# Mutating a nanobody against an NTF2-family protein

How does a binder hold on to a surface rich in glycine, alanine and proline, with acidic residues scattered among them? Small side chains offer little to grip, and a carboxylate is costly to bury without a polar partner. This site, formed mainly by a helix and the C-terminal tail, belongs to a nuclear transport factor 2 family protein from Actinomycetospora. The binder is a nanobody (VHH) of 112 residues.

Target sequence: MSTTVTEHPNVTALLEAFAALGEGDVGPSEALMTEDFVVVNHDNGAGDRHLVEGRDAFLGFLAGWAEFFEGTWAQRPLGIFGDDDHLVMLVHETGRRGDAVFDNRAVYVIEVRDGRWIRMDTYDRDREANAAFWDQVGVSGPPR

Starting nanobody: EVQLVESGGGLVQAGGSLRLSCVASGILSDSKALAWYRQPPGNERDWVATIYDTRTYYADSVKGRFTVSRDNAKNTLYLQMNSLEPEDTATYYCWDFKRQIWGQGTLVTVSS

Modelled complex:
């Protein structure tokens, strides 16, 4: 990580939370989310979006996601930008399930209030490749 | 092929308790993440609780009233439901995140 100490505090907090998450420590991320945190995973081609309401619900989803990818899920921040109210993270996401490889770039938009995350919207770049991955694994992923 | 079978549902008065079981026909101990979901009559399936290793997570509507646990020696996932409310009426399903499989469901009816 090569980010300078002059970065906005919200950017620094996100970087530290994602670094901890990459080591399996959800603690920093959990502390930053409000209890009623909302996540919207915008659909990558099916027309509907996936809504997760609540910090506990999202943490449960992350646990299922980690198990689905058999411990290979990884995220690499490509860039983080933000201010008092918003964060935008460009991220490279990878994972494997059996022989199937998930390889995606995404944009995460996080709404911030008083240094805490109140909402996150995620947008996938590679919608057709993502659909092909889900077809290859023969399942829909974690339940809504 | 592993199958999941829920049991323990039934009719109970509001304020009562039930304990649901989800028994696997094969090894379940290699699944770190297991969950309970429920489908109220005429509605979509809603998340209830997840157990991941030693951590547990609960939907706001059940927090403090429901407890998820597991017994790996018996290949069984449990849901202890206390202080049941009519809004808890649903078919309850267990879910194995590793295998991406559902059980067949067990009906819980809570009368007012």
């Amino acid at each position: 990580m090569s980010t300078t100490v002059t970065e906005h505090p919200n950017v620094t907090a996100l970087l530290e939370a994602f670094a901890a998450l990459g080591e399996g420590d959800v603690g920093p991320s959990e502390a930053l989310m409000t209890e009623d945190f909302v996540v919207v995973n915008h659909d990558n081609g099916a027309g509907d979006r996936h809504l997760v309401e609540g910090r506990d619900a999202f943490l449960g989803f992350l646990a299922g996601w980690a198990e689905f990818f058999e411990g290979t899920w990884a995220q690499r921040p490509l860039g983080i930008f933000g201010d008092d109210d918003h964060l935008v993270m460009l991220v490279h996401e990878t994972g494997r399930r059996g022989d199937a490889v998930f390889d995606n770039r995404a944009v995460y938009v996080i709404e911030v209030r008083d240094g805490r995350w109140i909402r996150m919207d995620t947008y996938d770049r590679d919608r057709e490749a993502n659909a092909a991955f889900w077809d290859q694994v023969g399942v829909s992923g974690p339940p809504r | 092929e592993v199958q999941l079978v829920e049991s323990g549902g039934g009719l109970v008065q509001a304020g009562g308790s039930l304990r649901l079981s989800c028994v696997a026909s094969g090894i379940l101990s290699d699944s770190k993440a297991l969950a309970w979901y429920r489908q109220p009559p005429g509605n979509e399936r809603d998340w209830v609780a997840t157990i991941y290793d030693t951590r547990t997570y609960y939907a706001d509507s059940v927090k403090g009233r429901f407890t998820v646990s597991r017994d790996n020696a018996k290949n069984t996932l449990y849901l202890q439901m206390n202080s049941l409310e009519p809004e808890d009426t649903a078919t309850y399903y267990c879910w194995d995140f590793k295998r991406q499989i559902w059980g067949q469901g067990t009906l819980v009816t809570v009368s007012s």

Every structure and every change in binding described here is computed, not measured. Residues are numbered sequentially along each chain, without an antibody numbering scheme. All mutations are in the nanobody, and each mutant is compared with its parent, the best design up to that point.

## Y58D

What happens when Tyr58 in CDR2 becomes aspartate?

Result: Y58D is predicted to be strongly deleterious. Tyr58 hydrogen-bonds through its backbone to the target's Asp56, whereas Asp58 only grazes that residue. The side chain may help hold the backbone in position.

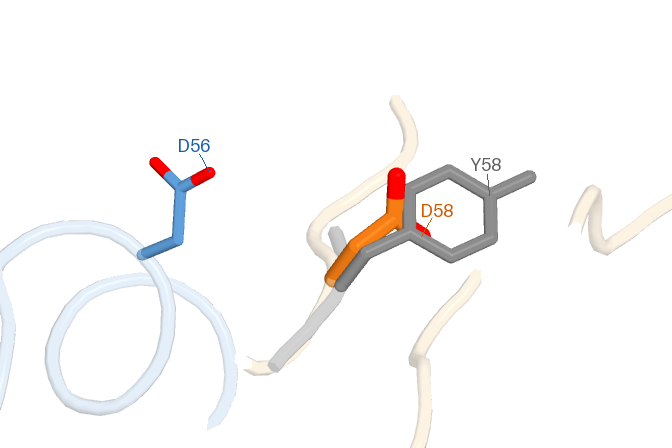
Y58D near the target's Asp56, with the old side chain gray, the new one orange and target residues blue. Only one of the repeated predictions is pictured each time, with dashes for its possible hydrogen bonds; the text counts only contacts that most of the models share.

## S31T

What does threonine do in place of Ser31 in CDR1?

Result: The modelled interaction gets stronger, and S31T is carried forward. Ser31 hardly reaches the target's Glu67, but Thr31 rests against it, and the binder's Ala33 gains a backbone hydrogen bond to the same glutamate. The added methyl group probably fills a small gap and settles the loop.

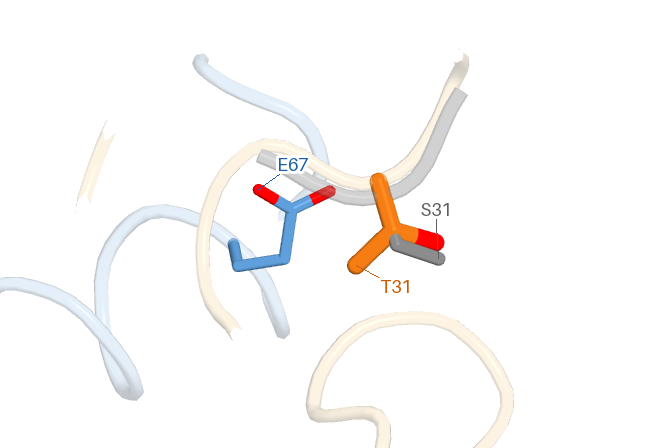
S31T beside the target's Glu67.

## D30F and A33S

How does CDR1 respond to phenylalanine at position 30 and serine at 33?

Result: This mutant comes out far behind in the prediction. In the parent, Asp30 only brushes the target's Glu67, while Ala33 lies against the target's Ala63 and Glu67 and hydrogen-bonds to the latter. The mutant cannot be placed reliably, and either mutation could be responsible.

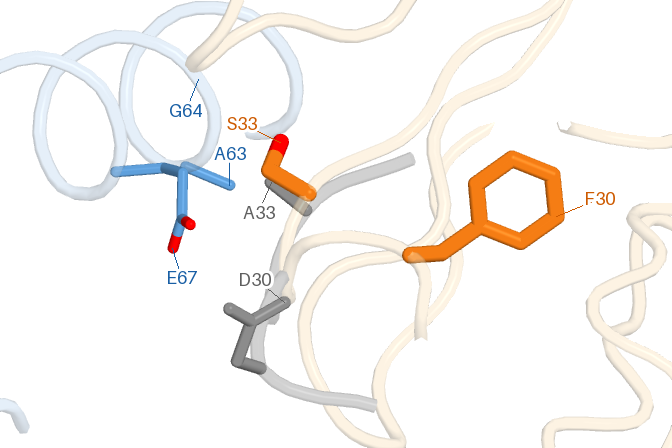
D30F and A33S, with the target's Ala63, Gly64 and Glu67.

## A33S

What does A33S do by itself?

Result: It is predicted to be highly deleterious, again with no dependable binding position. A33S is therefore enough to account for the previous result, leaving the effect of D30F unknown. The methyl of Ala33 fits against the target helix, where an added hydroxyl may find neither room nor a partner.

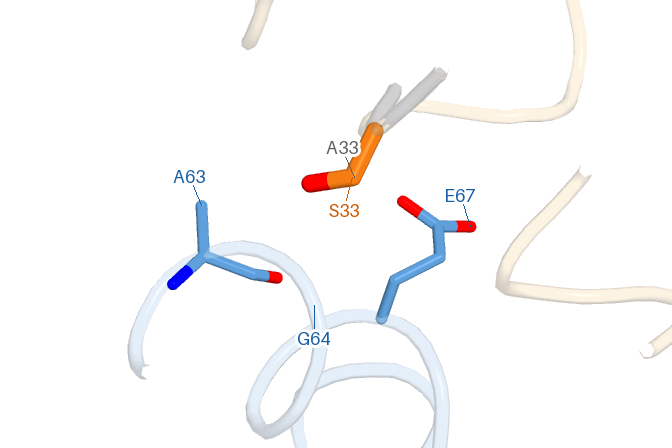
A33S laid onto the parent's pose, by the target's Ala63, Gly64 and Glu67.

## Y57L

What follows from exchanging Tyr57 in CDR2 for leucine?

Result: The modelled interaction gets much weaker. Tyr57 covers the target's Asp56, Leu59 and Gly60, while the mutant has no well-defined pose. Glycine leaves the helix backbone exposed, and a flat ring probably covers that surface better than a branched side chain.

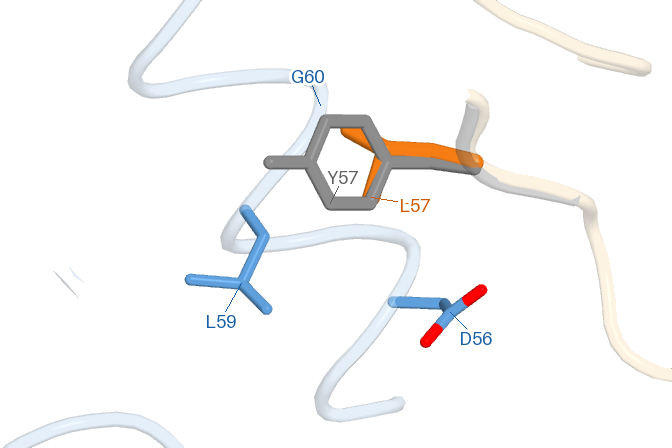
Y57L superimposed on the parent's pose, with the target's Asp56, Leu59 and Gly60.

## Y52F and F97I

How do Y52F in CDR2 and F97I in CDR3 fare together?

Result: The pair falls far behind in the prediction. In the parent, Tyr52 touches the target's Ala63, and Phe97 bridges the target's helix (Gly64, Glu67) and tail (Pro142, Pro143). The mutant's placement is uncertain, and the two effects cannot be separated here.

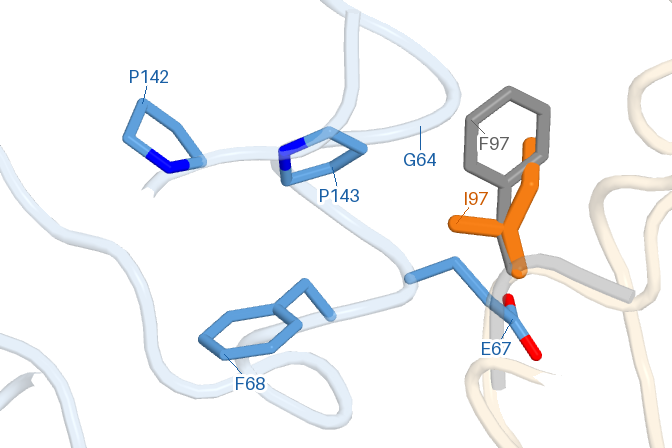
F97I among the target's Gly64, Glu67, Phe68, Pro142 and Pro143.

## F97Q

What if Phe97 in CDR3 becomes glutamine?

Result: F97Q is predicted to be severely deleterious. The bridge between helix and tail gives way to a complex that cannot be modelled with confidence. Aromatic rings stack well against prolines and glycines, and a flexible, polar amide is probably a poor substitute.

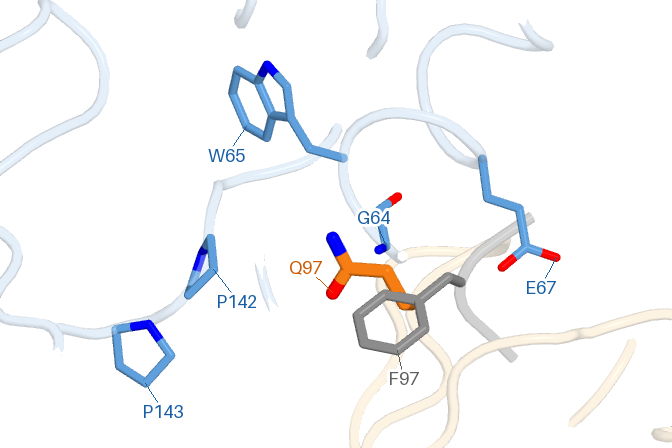
F97Q with the target's Gly64, Trp65, Glu67, Pro142 and Pro143.

## T56D and Q100E

What is the effect of two new acids, at position 56 in CDR2 and 100 in CDR3?

Result: The combination is predicted to be neutral, and the parent is kept. The binder's Thr56 only skims the target's Asp56, and its replacement makes no lasting contact. Glu100, like Gln100, lies against the target's Phe68, Val139 and Gly141 and hydrogen-bonds to the Gly141 backbone. Their nearly identical shapes may explain the tolerance.

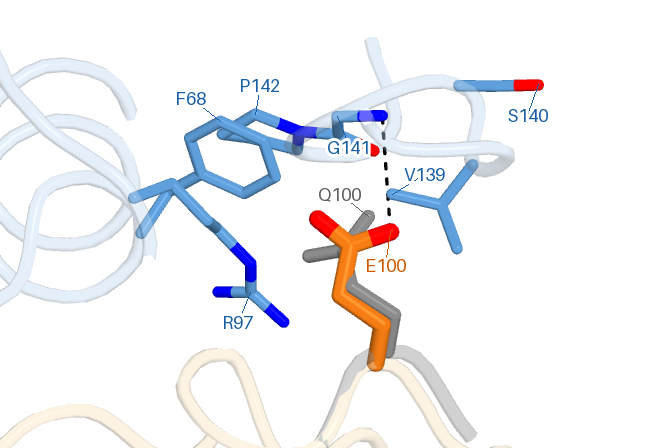
Q100E near the target's Phe68, Val139, Ser140 and Gly141.

## Y52F

What comes of removing just the hydroxyl of Tyr52 in CDR2?

Result: Y52F comes out behind in the prediction. Phe52 still touches the target's Ala63, but the binder's framework residue Tyr37 loses a hydrogen bond to the backbone of the target's Pro143. The local contacts do not explain this change. The setback is smaller than with Y52F and F97I together, suggesting that F97I adds harm.

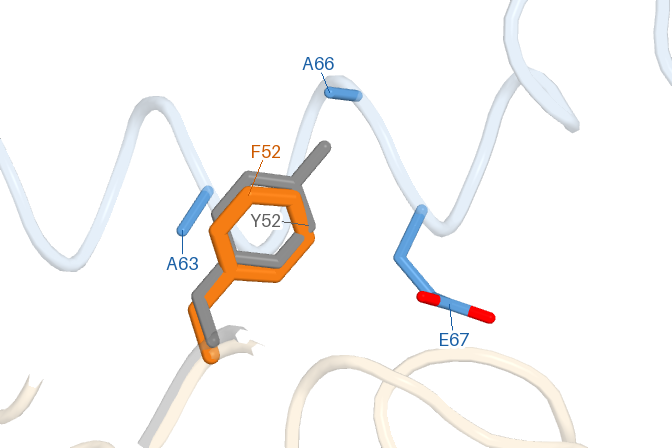
Y52F beside the target's Ala63, Ala66 and Glu67.

## F97L and R99P

How does CDR3 take leucine at position 97 and proline at 99?

Result: The modelled interaction becomes far weaker, and no trustworthy pose emerges. Arg99 makes only glancing contact with the target's Arg97, whereas the binder's Phe97 spans helix and tail. Losing the ring is a plausible cause, but proline could also distort the loop.

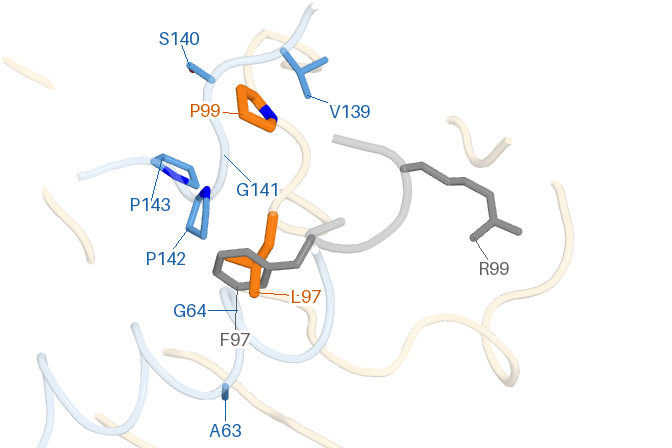
F97L and R99P laid onto the parent's pose, near the target's Gly64, Pro142 and Pro143.

## Q100R

What does arginine do in place of Gln100 in CDR3?

Result: Q100R is predicted to be strongly deleterious. Arg100 keeps contact with the target's Phe68 and Val139 but leaves Gly141, hydrogen-bonding to the Ser140 backbone instead. The binder also loses the hydrogen bonds from Ala33 and Tyr37, and Phe97 parts from the target's Pro142. Since glutamate appears tolerated here, arginine's length or positive charge may be unsettling the interface.

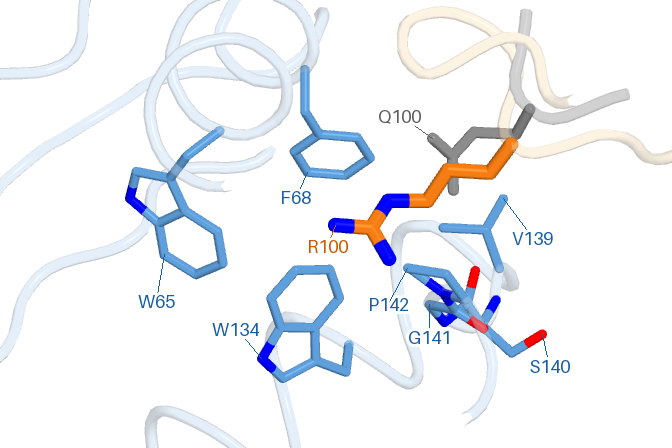
Q100R with the target's Phe68, Val139, Ser140 and Gly141.

## A33K

What happens with lysine at position 33 in CDR1?

Result: The mutant lands far behind its parent in the prediction and has no reliable pose. Lysine could in principle pair with the target's Glu67, but Ala33 sits directly against that residue and Ala63, probably leaving no space for a long side chain.

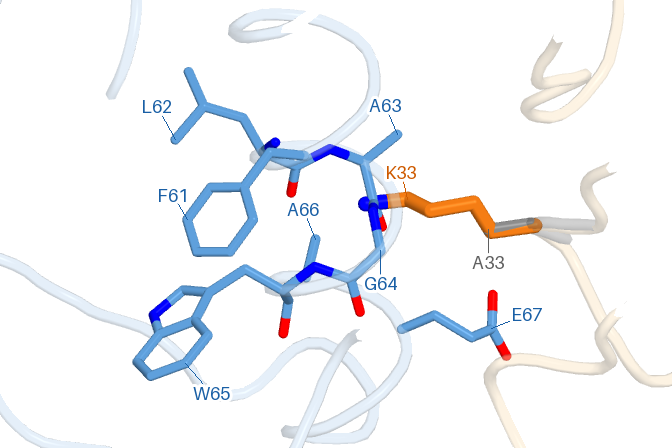
A33K overlaid on the parent's pose, along the target's helix from Phe61 to Glu67.

## Y57K

And with lysine replacing Tyr57 in CDR2?

Result: The modelled interaction weakens sharply, and the binder's position becomes uncertain. Although the target's Asp56 offers an opposite charge, lysine seems no better able than leucine to replace a ring lying across Leu59 and Gly60.

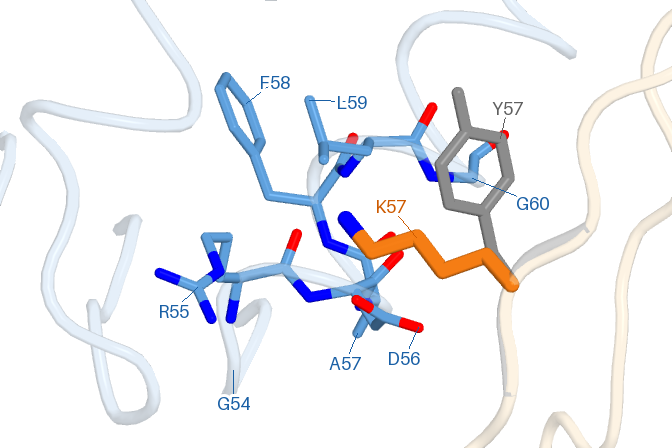
Y57K laid onto the parent's pose, by the target's Asp56, Leu59 and Gly60.

## A33V and Y57H

How do valine at 33 in CDR1 and histidine at 57 in CDR2 combine?

Result: Together they are predicted to be highly deleterious, with no convincing pose. Both alter residues that lie on the target helix, Ala33 at Ala63 and Glu67, and Tyr57 at Asp56, Leu59 and Gly60. Valine adds bulk and histidine offers a smaller, more polar ring, so either could contribute.

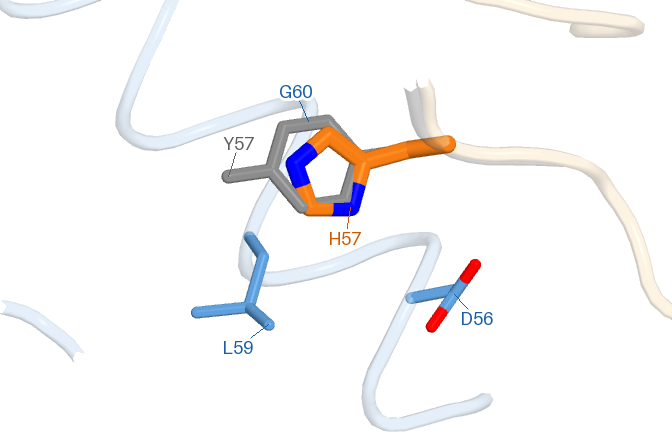
Y57H superimposed on the parent's pose, with the target's Asp56, Leu59 and Gly60.

## Y58K and F97I

What results from Y58K in CDR2 alongside F97I in CDR3?

Result: This mutant trails far behind in the prediction. Lys58, like Asp58, loses the backbone hydrogen bond to the target's Asp56, so charge alone is unlikely to explain that loss. Ile97 keeps the target's Gly64 and Glu67 but reaches neither proline. The binder's Lys32 moves against Glu67 while Thr31 and Lys98 lose their packing there. Neither mutation can be singled out.

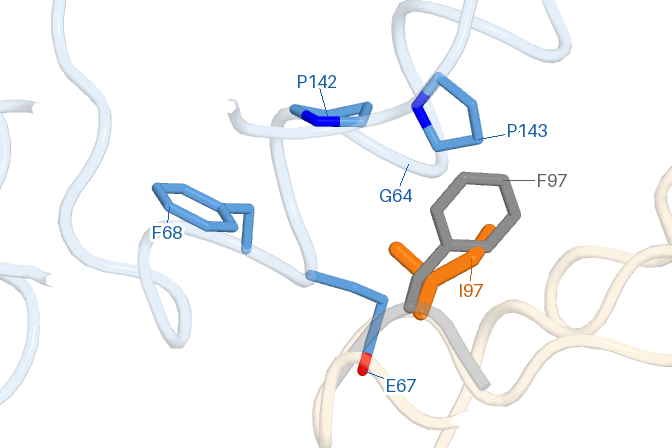
F97I with the target's Gly64, Glu67, Phe68, Pro142 and Pro143.

## A33V

What does A33V in CDR1 do alone?

Result: The modelled interaction gets much weaker. Val33 touches the target's Gly64 as well as Ala63 and Glu67, but the backbone hydrogen bond to Glu67 disappears. So do Thr31's contact with Glu67, Tyr37's bond to Pro143 and Phe97's contact with Pro142. The extra bulk seems to wedge the partners apart, and it suffices to explain the result with Y57H.

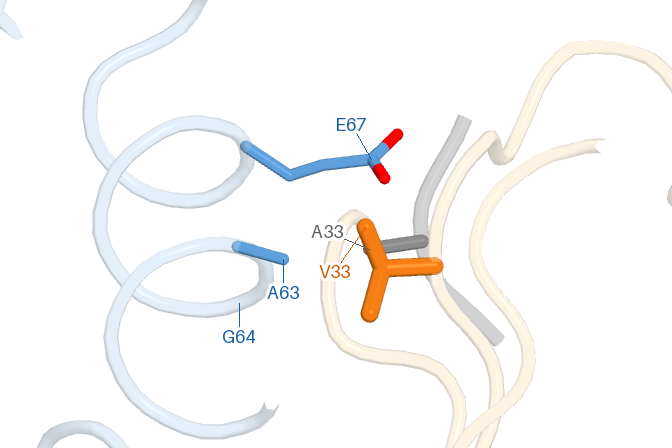
A33V against the target's Ala63, Gly64 and Glu67.

## Y57F and F97I

How does the binder fare with Y57F in CDR2 and F97I in CDR3?

Result: The pair is predicted to be severely deleterious. Phe57 preserves the tyrosine's contacts, while Ile97 keeps the target's Gly64 and Pro143 but loses Glu67 and Pro142. Hydrogen bonds from the binder's Ala33, Tyr37 and Tyr58 also vanish. The contacts point toward F97I, though neither mutation is tested alone.

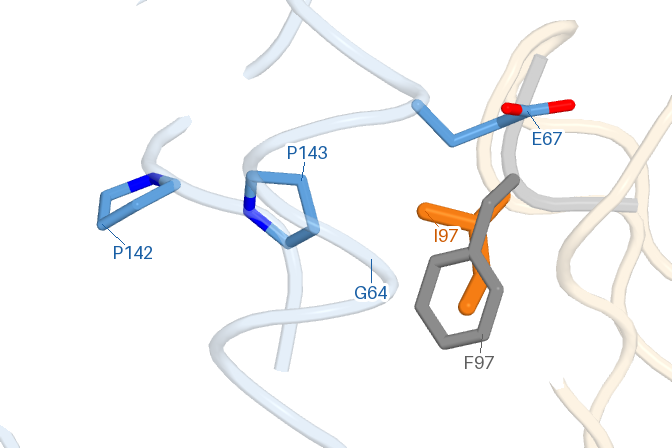
F97I near the target's Gly64, Glu67, Pro142 and Pro143.

## Y52F and K98R

What happens when Y52F in CDR2 is paired with K98R in CDR3?

Result: The mutant comes out ahead in the prediction, and both mutations are kept. Phe52 touches the target's Ala63 as tyrosine does. Like Lys98, Arg98 lies against the target's Glu67 and makes a backbone hydrogen bond to the target's Arg97. It adds a salt bridge with Glu67, a hydrogen bond to that residue's backbone and contact with Glu70. Because Y52F alone is unfavorable in the same parent, the gain probably comes from arginine, whose broad guanidinium group can engage several acceptors at once.

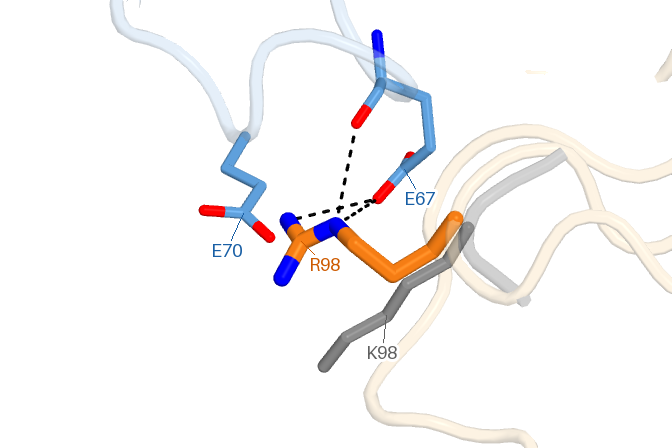
K98R with the target's Glu67 and Glu70.

## What this target wants from a binder

The best design carries S31T, Y52F and K98R. It comes out far ahead of the starting nanobody in the prediction, and its interface is modelled with confidence.

Final nanobody: EVQLVESGGGLVQAGGSLRLSCVASGILSDTKALAWYRQPPGNERDWVATIFDTRTYYADSVKGRFTVSRDNAKNTLYLQMNSLEPEDTATYYCWDFRRQIWGQGTLVTVSS

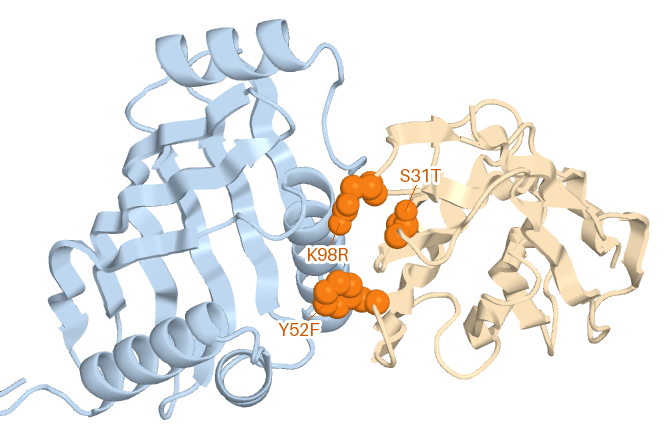
The final complex, with the target pale blue, the binder pale orange and side chains that differ from the start as orange spheres.

The predictions favor surrounding the target's Glu67 with threonine at binder position 31, backbone hydrogen bonds from positions 32 and 33, and arginine at 98. Position 33 does best as alanine, with serine, valine and lysine all predicted to be strongly deleterious.

They also favor aromatic rings over the target's glycines and prolines: Tyr57 on the helix, and Phe97 between helix and tail. Aliphatic or flexible polar replacements are best avoided at both. Tyr58 is worth keeping in preference to a charged residue, and position 100 suits glutamine, or apparently glutamate, but not arginine. Phe52 has no demonstrated advantage over tyrosine.

Around these positions, the binder's Tyr37, Trp95 and Trp102 meet the target's Pro143, and its Trp47 and Lys63 meet the target's Asp56, though none is tested by mutation. Overall, the models favor small, close-fitting additions around Glu67 that preserve the flat contacts and backbone hydrogen bonds.